# Nanobody Variants Against a DUF3284 Domain-Containing Protein

The target was a DUF3284 domain-containing protein from Erysipelotrichaceae; the sequence shown may be one domain of it.

Target, numbered sequentially: MEITKLLRGKKETCYHIFIESVLADINANSEDGKVYTETDLHPGFTYYKKLQTKMGKAGRVKVELAQLVPNEVYVAKFYSAQGVNTVSYHLEDEDDDLFGITYSEDFVSDKTSKNLNFSLMSKLYARSSKKKMNLMLNQLQALVDSQE

Starting nanobody, the first baseline, also numbered sequentially: QVQLQESGGGLVQAGGSLRLSCAASGRTSIIVAMGWFRKAPGKEREFVAAIDLPGGTTYYADSVKGRFAFSRDNAKNTVYLQMNSLKPEDTAVYYCVAMWFLGDSPEEEESYIYWGQGTQVTVSS

Predicted structure:
């Protein structure tokens, strides 16, 4: 599933928002007391994220920053018992004060559909619908506006 | 880091009103939504309400629709939840929450990495 849009502003600002946001998540989930910064991040960086279920039992998901190409590509993978979710952002310069963003999602599993926990899958940063993707892009436009 | 400070809780008779407030401070540049969850004794935490800050879209649990309303003061990085027609079932600790850009859904607990300490709301019959 994929969506492409034009946004106002600089793709550099947008990429910085991705980095700042993932650092907030990394540091919120850090168990070693270290405060991570951008210099700690590289392609292949991993951290674990706890997910609360409706029964209150914590699950764990490994998050990998699979691609980090400054100002161009941000790809994260989420490894769970359900399979692997991949979330991708691609940024491209456009004419005067615009940039293109392509957001895509993918899911790969060796489980059959009847063995999948769809409630858990919805919690893996996948937007899962065009409506949610458009909400995300609207939020992103507002964040870029506020930082330029 | 972001800090969330709740206020406005208290004791009120059924049918009464309270206004909760939540002030956000610290590194707020990536916050895209704010909201409230509540925890009653013997129950799991549940979604109450949220607001998408850029668009102003509000989300309410079915149990509070028509009774609770959001407002905000951008100058103070503060949101308010006006709670009207309160019922004994609304008795809970109310937690302010903030969602960052990579959060998925305003109604899902896991979309929030910033949580306040909680404020008690008690509604007597």
């Amino acid at each position: 599933m994929e969506i492409t849009k034009l946004l106002r502003g600089k793709k550099e600002t947008c990429y910085h928002i991705f980095i700042e946001s993932v650092l907030a998540d990394i540091n919120a989930n850090s168990e070693d007391g270290k405060v991570y910064t951008e210099t700690d991040l590289h392609p292949g960086f991993t951290y674990y994220k706890k997910l609360q279920t409706k029964m209150g039992k914590a699950g764990r998901v490994k998050v990998e920053l699979a691609q980090l190409v400054p100002n161009e590509v941000y790809v994260a993978k989420f490894y769970s018992a359900q399979g692997v979710n991949t979330v991708s952002y691609h940024l491209e310069d456009e004419d005067d004060d615009l940039f293109g963003i392509t957001y895509s999602e993918d899911f790969v599993s060796d489980k059959t559909s009847k063995n999948l926990n769809f409630s858990l899958m919805s919690k893996l940063y996948a937007r899962s619908s065009k409506k949610k993707m458009n909400l995300m892009l609207n939020q992103l436009q507002a964040l870029v506006d506020s930082q330029e | 880091q972001v800090q969330l400070q709740e206020s406005g809780g208290g004791l009120v008779q059924a049918g009464g009103s309270l206004r909760l407030s939540c002030a956000a401070s610290g590194r707020t540049s990536i916050i895209v939504a704010m909201g409230w969850f509540r925890k009653a004794p013997g129950k799991e935490r549940e979604f109450v309400a949220a607001i998408d800050l850029p668009g102003g879209t509000t989300y309410y649990a079915d149990s509070v629709k028509g009774r609770f309303a959001f407002s905000r003061d951008n100058a103070k990085n503060t949101v308010y939840l006006q709670m009207n027609s309160l019922k004994p079932e609304d008795t809970a600790v109310y937690y302010c929450v903030a969602m960052w850009f990579l959060g998925d859904s305003p109604e899902e607990e896991e979309s929030y990495i910033y949580w306040g300490q909680g404020t008690q709301v008690t509604v007597s019959s």

Nothing here was tested at the bench: structures and outcomes alike were computed, with each effect judged by how a structure prediction model scored the interface.

## 1. V32L

The V32L replacement in CDR1 brought a large predicted loss, so the baseline was unchanged. In the baseline, the binder's V32 rested against Q139 and L143, a polar and a greasy residue on a helical stretch of the target. The variant had no dependable modelled placement, so no new contacts could be read for L32. Leucine is as greasy as valine but slightly larger, which suggests that size, not polarity, was the difficulty.

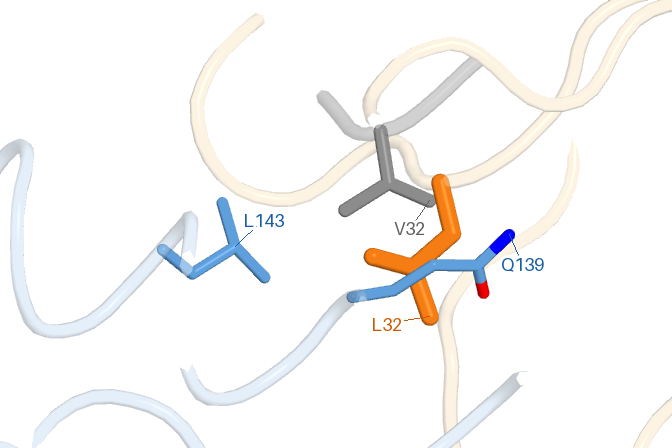
Close-up of V32L near target residues Q139 and L143, with the old side chain in gray, the new one in orange and the target's residues in blue. The close-ups each come from a single predicted structure, whose polar contacts are dashed; the description keeps to bonds found in a majority of the models.

## 2. S29K

Predicted affinity fell steeply with S29K, another CDR1 replacement, and the baseline stood. The binder's S29 had hydrogen-bonded to the target's E20. Lysine carries a positive charge that might have been expected to suit that acidic residue, yet the model could not settle on a pose for the variant. Lysine is also much longer than serine, so its bulk may have outweighed any benefit from its charge; the contacts do not settle the point.

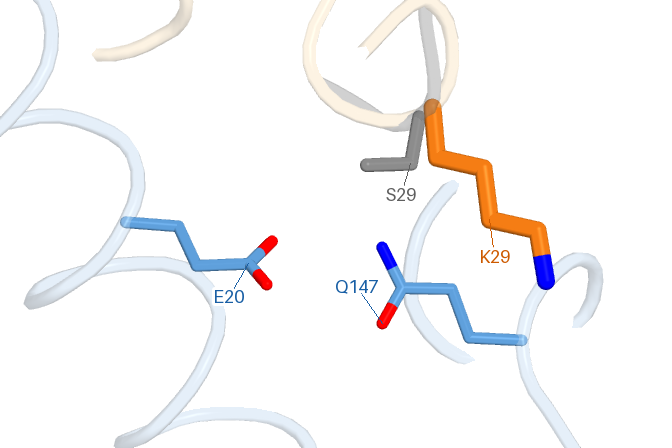
Close-up of S29K, with target residues E20 and Q147 drawn.

## 3. L102V

With L102V, in CDR3, the predicted loss was again large, and the baseline was kept. L102 had sat against S21 and V22 on the target's helical stretch around residues 17 to 28. Valine keeps the greasy character but is smaller. The variant's complex was not predicted with confidence, so the fate of those two contacts is unknown. A plausible inference is that valine filled the space less well than leucine.

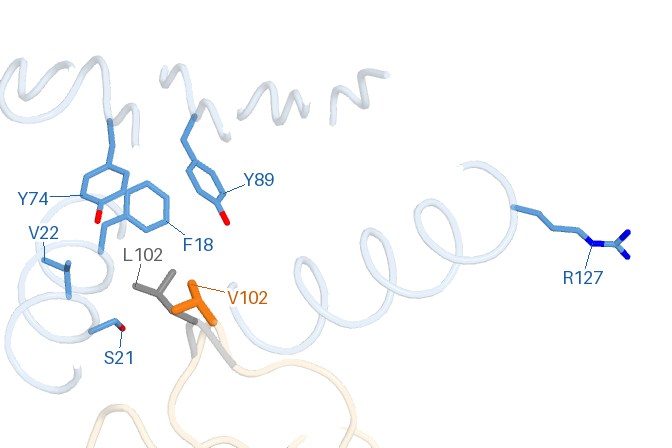
Close-up of L102V among target residues F18, S21, V22, Y74, Y89 and R127.

## 4. D104E

D104E, a replacement in CDR3, gave a plain predicted loss and was not carried forward. In the baseline, the acidic D104 formed salt bridges with two basic target residues, R127 and K132. E104 made neither; instead it lay against the target's Y125, while the binder's W100 gave up its own contact with Y125. Both side chains are negatively charged, but glutamate is longer. The loss of both charge pairs probably explains the fall, and it suggests that matching charge alone was not enough here.

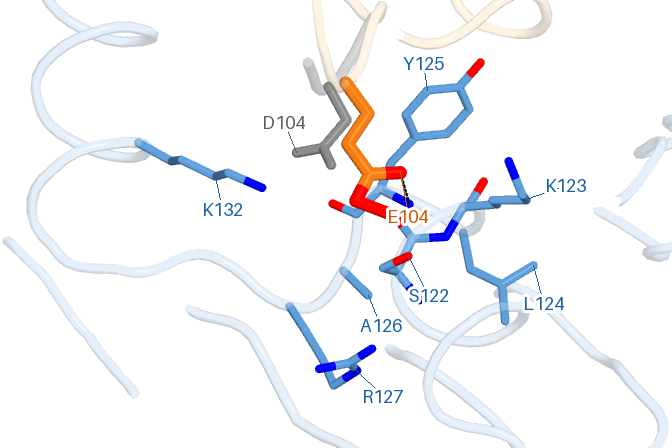
Close-up of D104E, with target residues S122, K123, L124, Y125, A126, R127 and K132 drawn.

## 5. F101N

The model predicted a large loss for F101N, in CDR3, leaving the baseline in place. F101 had the widest set of contacts in the starting design, touching I17, F18, S21, Y89, M136, L140 and L143 on the target. Its backbone also hydrogen-bonded to R127. No reliable arrangement emerged for the asparagine variant. Asparagine is small and polar, so it was likely a poor substitute for a large aromatic ring among mostly greasy neighbors.

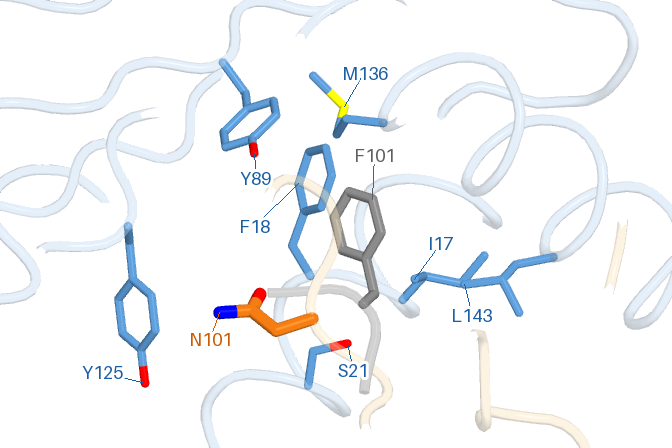
Close-up of F101N laid onto the earlier design's pose, with target residues I17, F18, S21, Y89, Y125, M136 and L143 drawn.

## 6. I30E

I30E, in CDR1, sent predicted affinity sharply down, and the baseline remained as it was. The binder's I30 had been in contact with E20 and S21 on the target. The replacement exchanged a greasy side chain for a negatively charged one, and the predicted complex lost its definition. Since E20 is itself negative, repulsion between like charges is a reasonable explanation, though without a trustworthy pose it remains an inference.

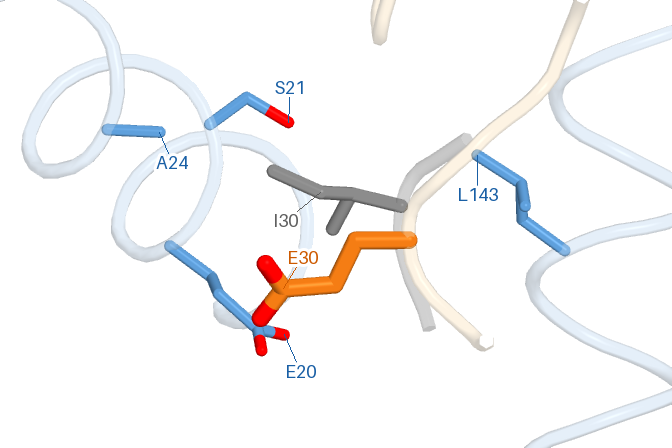
Close-up of I30E laid onto the earlier design's pose, with target residues E20, S21, A24 and L143 drawn.

## 7. P54Y

For P54Y, in CDR2, the outcome was a large predicted loss, and the baseline did not change. P54 had nestled against the target's Q139 and A142. Tyrosine is aromatic and far bulkier than proline, and the variant's binding mode could not be modelled with confidence. The likeliest reason is size: the compact proline was already in contact with the target, and a large ring may not have fitted in its place.

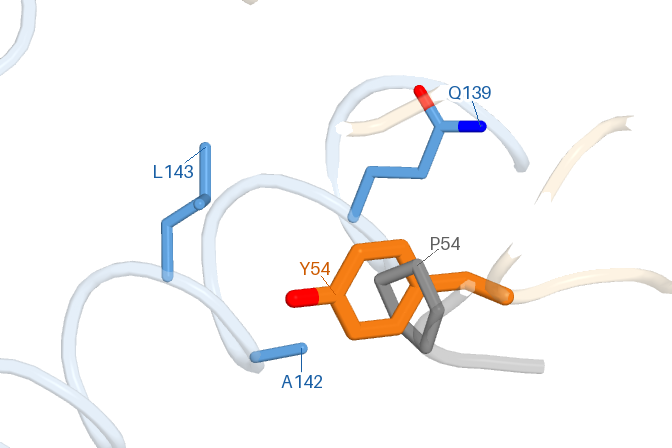
Close-up of P54Y beside target residues Q139, A142 and L143.

## 8. I113F

I113F, late in CDR3, also caused a steep drop in predicted affinity and was set aside. I113 had touched A24 and A28, two small alanines on the target's helical stretch. Phenylalanine stays greasy but adds a bulky aromatic ring. The model offered no firm placement for it, so its contacts cannot be compared. The added size is the probable problem, since polarity hardly changed.

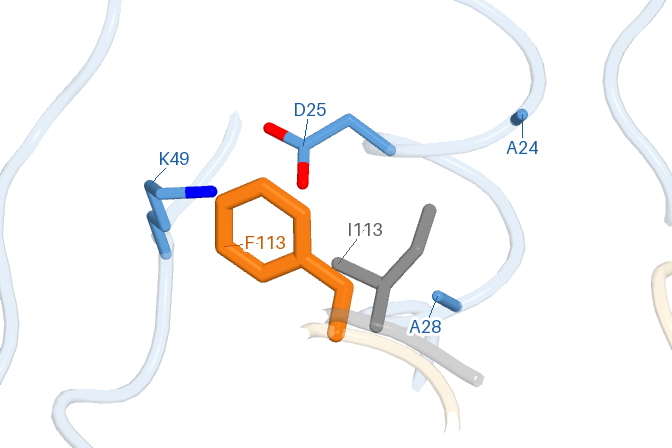
Close-up of I113F, with target residues A24, D25, A28 and K49 drawn.

## 9. I30L

A predicted gain came with I30L, in CDR1, and L30 was carried into the new baseline. The new side chain met the same target residues as the old one, E20 and S21. The differences lay elsewhere: the binder's D52 and P106 both gained contact with the target's L135, while W100 lost its contact with Y125. Isoleucine and leucine are equally large and similarly greasy, differing only in branching, so the gain may reflect a small resettling of the interface rather than any new contact at position 30.

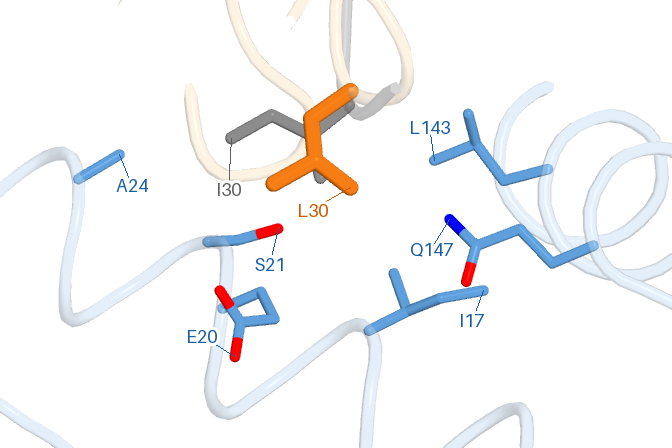
Close-up of I30L among target residues I17, E20, S21, A24, L143 and Q147.

## 10. W100R

W100R, in CDR3, left predicted affinity essentially unchanged, and the baseline kept its tryptophan. In that baseline, W100 lay against S21 and D25 and its side chain hydrogen-bonded to the backbone of S21. The arginine made only a glancing contact with the target's A24. Exchanging a large aromatic side chain for a charged one, with most of the local contacts gone, had no clear predicted cost. This suggests that W100 had contributed little.

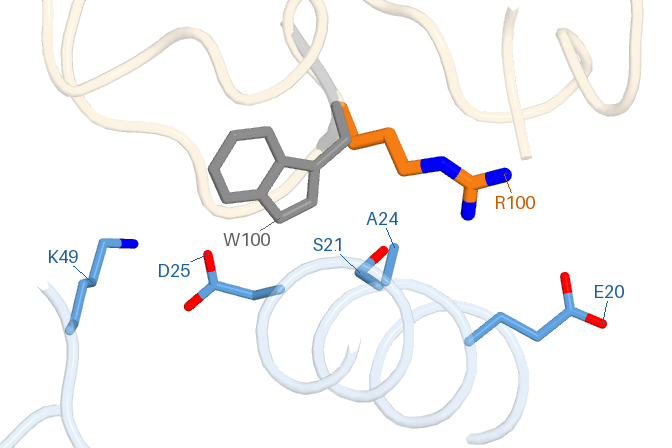
Close-up of W100R, with target residues E20, S21, A24, D25 and K49 drawn.

## 11. V32L

V32L was tried again, now beside L30, and the predicted loss was once more large; the baseline kept V32. The valine still touched the target's Q139 and L143, as it had in the starting design. As before, the leucine variant yielded no pose that could be trusted. The change at position 30 had not made room for the larger side chain, which fits the idea that this spot is sensitive to size.

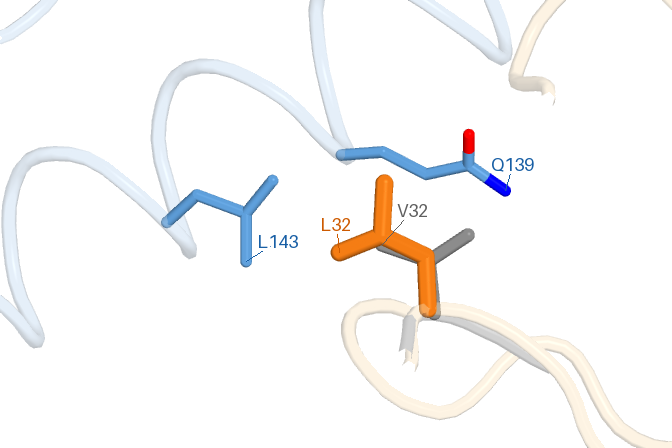
Close-up of V32L laid onto the earlier design's pose, with target residues Q139 and L143 drawn.

## 12. D52N

Predicted affinity dropped heavily with D52N, in CDR2, and the baseline retained its aspartate. D52 had hydrogen-bonded to the target's Q139 and touched L135. N52 kept the hydrogen bond and also lay against Q139, but lost L135. Asparagine is almost the same size as aspartate but has no charge. One lost contact seems too little to account for so large a fall, so the contacts leave this result mostly unexplained.

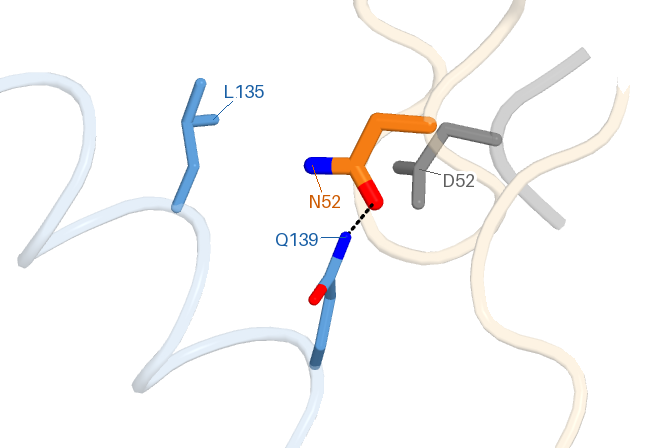
Close-up of D52N beside target residues L135 and Q139.

## 13. D52V

At the same CDR2 position, D52V produced a large predicted loss, and D52 stayed in the baseline. The aspartate's hydrogen bond to Q139 and its contact with L135 were again the features at stake. Valine is greasy and its side chain cannot hydrogen-bond, so the link to Q139 could not be kept by the same means. That is a likely part of the reason, although the model did not define the variant's interface well enough to show what replaced it.

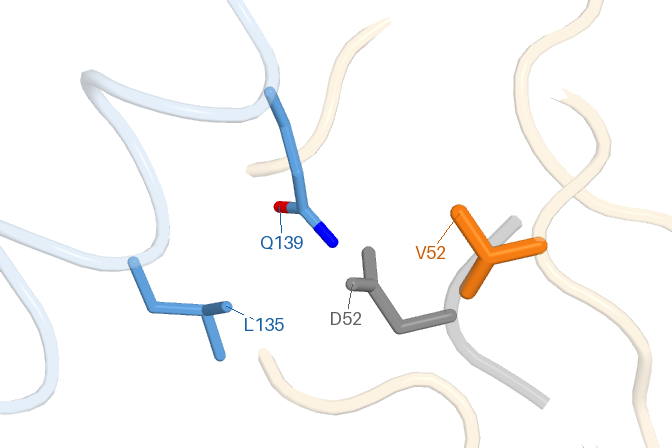
Close-up of D52V beside target residues L135 and Q139.

## 14. E110N

E110N, in CDR3, gave a predicted gain, and N110 joined L30 in the new baseline. Just before this replacement, E110 was in contact only with L51, on a strand of the target. N110 kept that contact, added one with the neighboring Q52, and its side chain hydrogen-bonded to the backbone of Q52. Asparagine is shorter than glutamate and uncharged but still polar. The added hydrogen bond offers a plausible reason for the improvement.

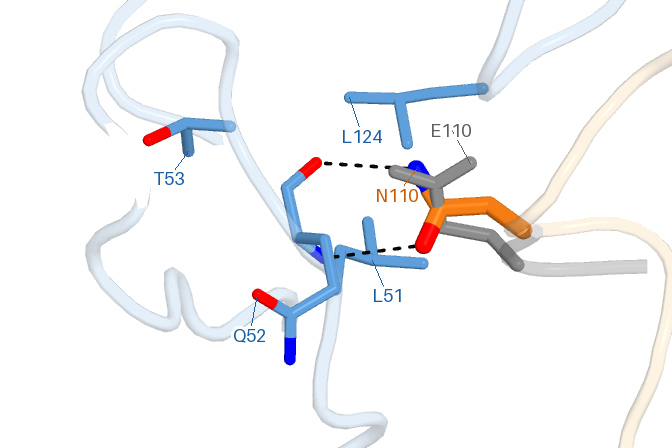
Close-up of E110N, with target residues L51, Q52, T53 and L124 drawn.

## 15. D52N

D52N returned, this time beside N110, and gave a plain predicted loss, smaller than before; D52 was kept. The aspartate had again touched L135 and hydrogen-bonded to Q139. N52 preserved the hydrogen bond but not the contact with L135. Losing L135 was common to both attempts and may have contributed, but the contacts do not show why the penalty was milder this time.

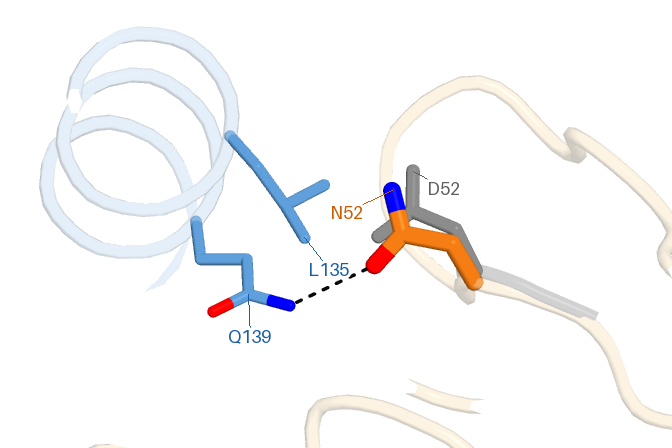
Close-up of D52N beside target residues L135 and Q139, in the baseline carrying N110.

## 16. W100V

W100V, in CDR3, raised predicted affinity, and V100 entered the baseline alongside L30 and N110. The tryptophan had by then only one contact, with the target's A24. Valine, much smaller, merely grazed S21 and A24. Elsewhere, the binder's F101 gained contact with Y89 and I113 gained contact with D25. Together with the neutral W100R result, this suggests that a large aromatic side chain was not needed here. Why valine did better than arginine is less certain, though the contacts gained by F101 and I113 may have helped.

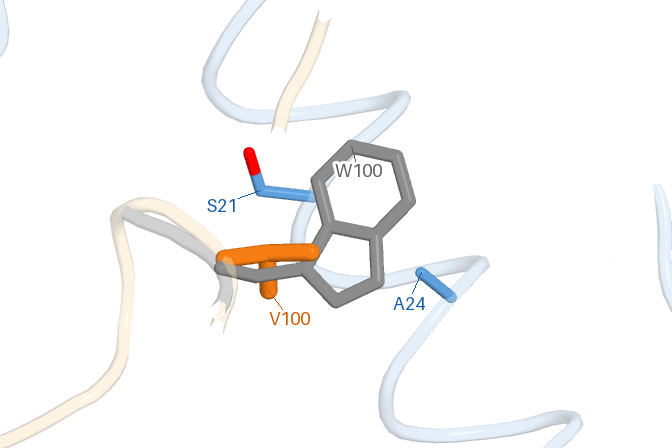
Close-up of W100V beside target residues S21 and A24.

## 17. R27G

R27G, in CDR1, made no real difference to predicted affinity, and the baseline kept R27. The arginine had formed a salt bridge with the target's E20. Glycine has no side chain to replace it, and it made no lasting contact with the target. Losing an opposite-charge pair without a clear predicted penalty suggests that this salt bridge contributed little to the modelled interface.

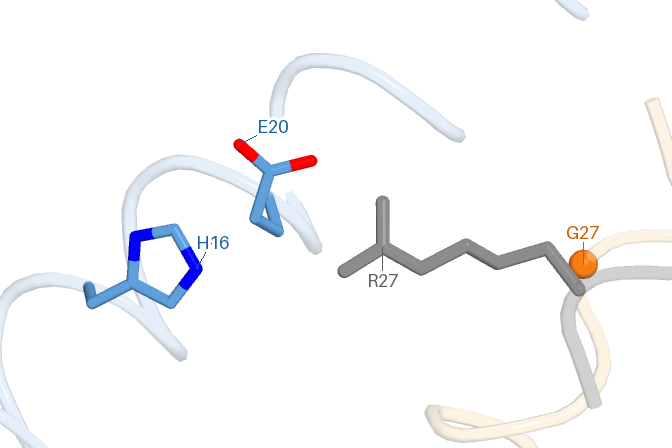
Close-up of R27G, with target residues H16 and E20 drawn.

## The resulting design

The best design overall was the last baseline, carrying I30L, E110N and W100V. Its predicted affinity was far above that of the starting nanobody, and its interface was modelled with confidence.

Final nanobody: QVQLQESGGGLVQAGGSLRLSCAASGRTSLIVAMGWFRKAPGKEREFVAAIDLPGGTTYYADSVKGRFAFSRDNAKNTVYLQMNSLKPEDTAVYYCVAMVFLGDSPEEENSYIYWGQGTQVTVSS

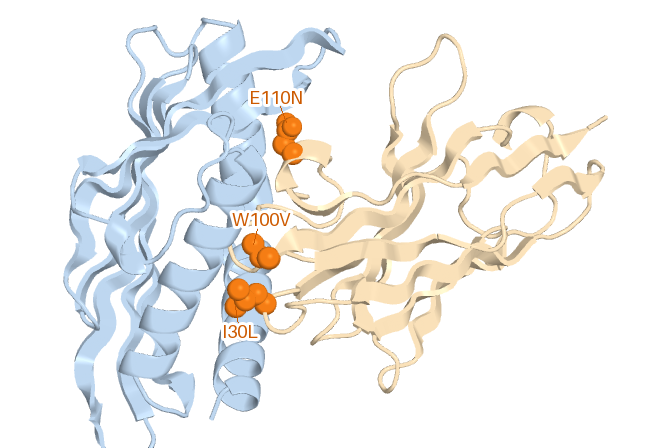
The whole final complex, with the target in pale blue, the binder in pale orange and the side chains that differ from the start shown as orange spheres.

## What this target wants from a binder

The predictions favor a greasy core built around F101. In the final model it touched F18, Y89, M136, L140 and L143 on the target, and the small, polar asparagine was a poor replacement. L102 and I113 supported this core against the helical stretch that includes S21, V22, A24, D25 and A28. Leucine was preferred to the smaller valine at 102, and isoleucine to the bulkier phenylalanine at 113.

The contacts with the other helical stretch, around L135 to L143, appeared just as exacting. Valine was favored at 32, where leucine failed against two baselines. A compact proline was favored over tyrosine at 54. At 52 the predictions favored aspartate: valine lost heavily, and asparagine lost both times even though it kept the hydrogen bond to Q139. Charge may therefore matter at that position, but the contacts do not prove it.

Position 30, facing E20, favored a greasy side chain, with leucine ahead of isoleucine and the negatively charged glutamate strongly disfavored. Nearby, lysine at 29 was also a poor choice despite its opposite charge. The salt bridge from R27 to E20 seemed dispensable, so adding positive charge near E20 is not a dependable route to improvement.

At the strand residues L51 and Q52, a short polar side chain such as N110, able to hydrogen-bond to the backbone, was preferred to glutamate. Position 100 did not need its tryptophan: arginine was neutral and the small, greasy valine was better. At 104, aspartate was favored over glutamate in the starting design, but its salt bridges were absent from the final model, so that lesson is less secure.

Overall, the predictions advise against enlarging side chains at the close-fitting positions 32, 54 and 113, placing polar groups in the greasy core, or adding negative charge beside E20. They favor small, shape-conscious changes, even between side chains as similar as isoleucine and leucine.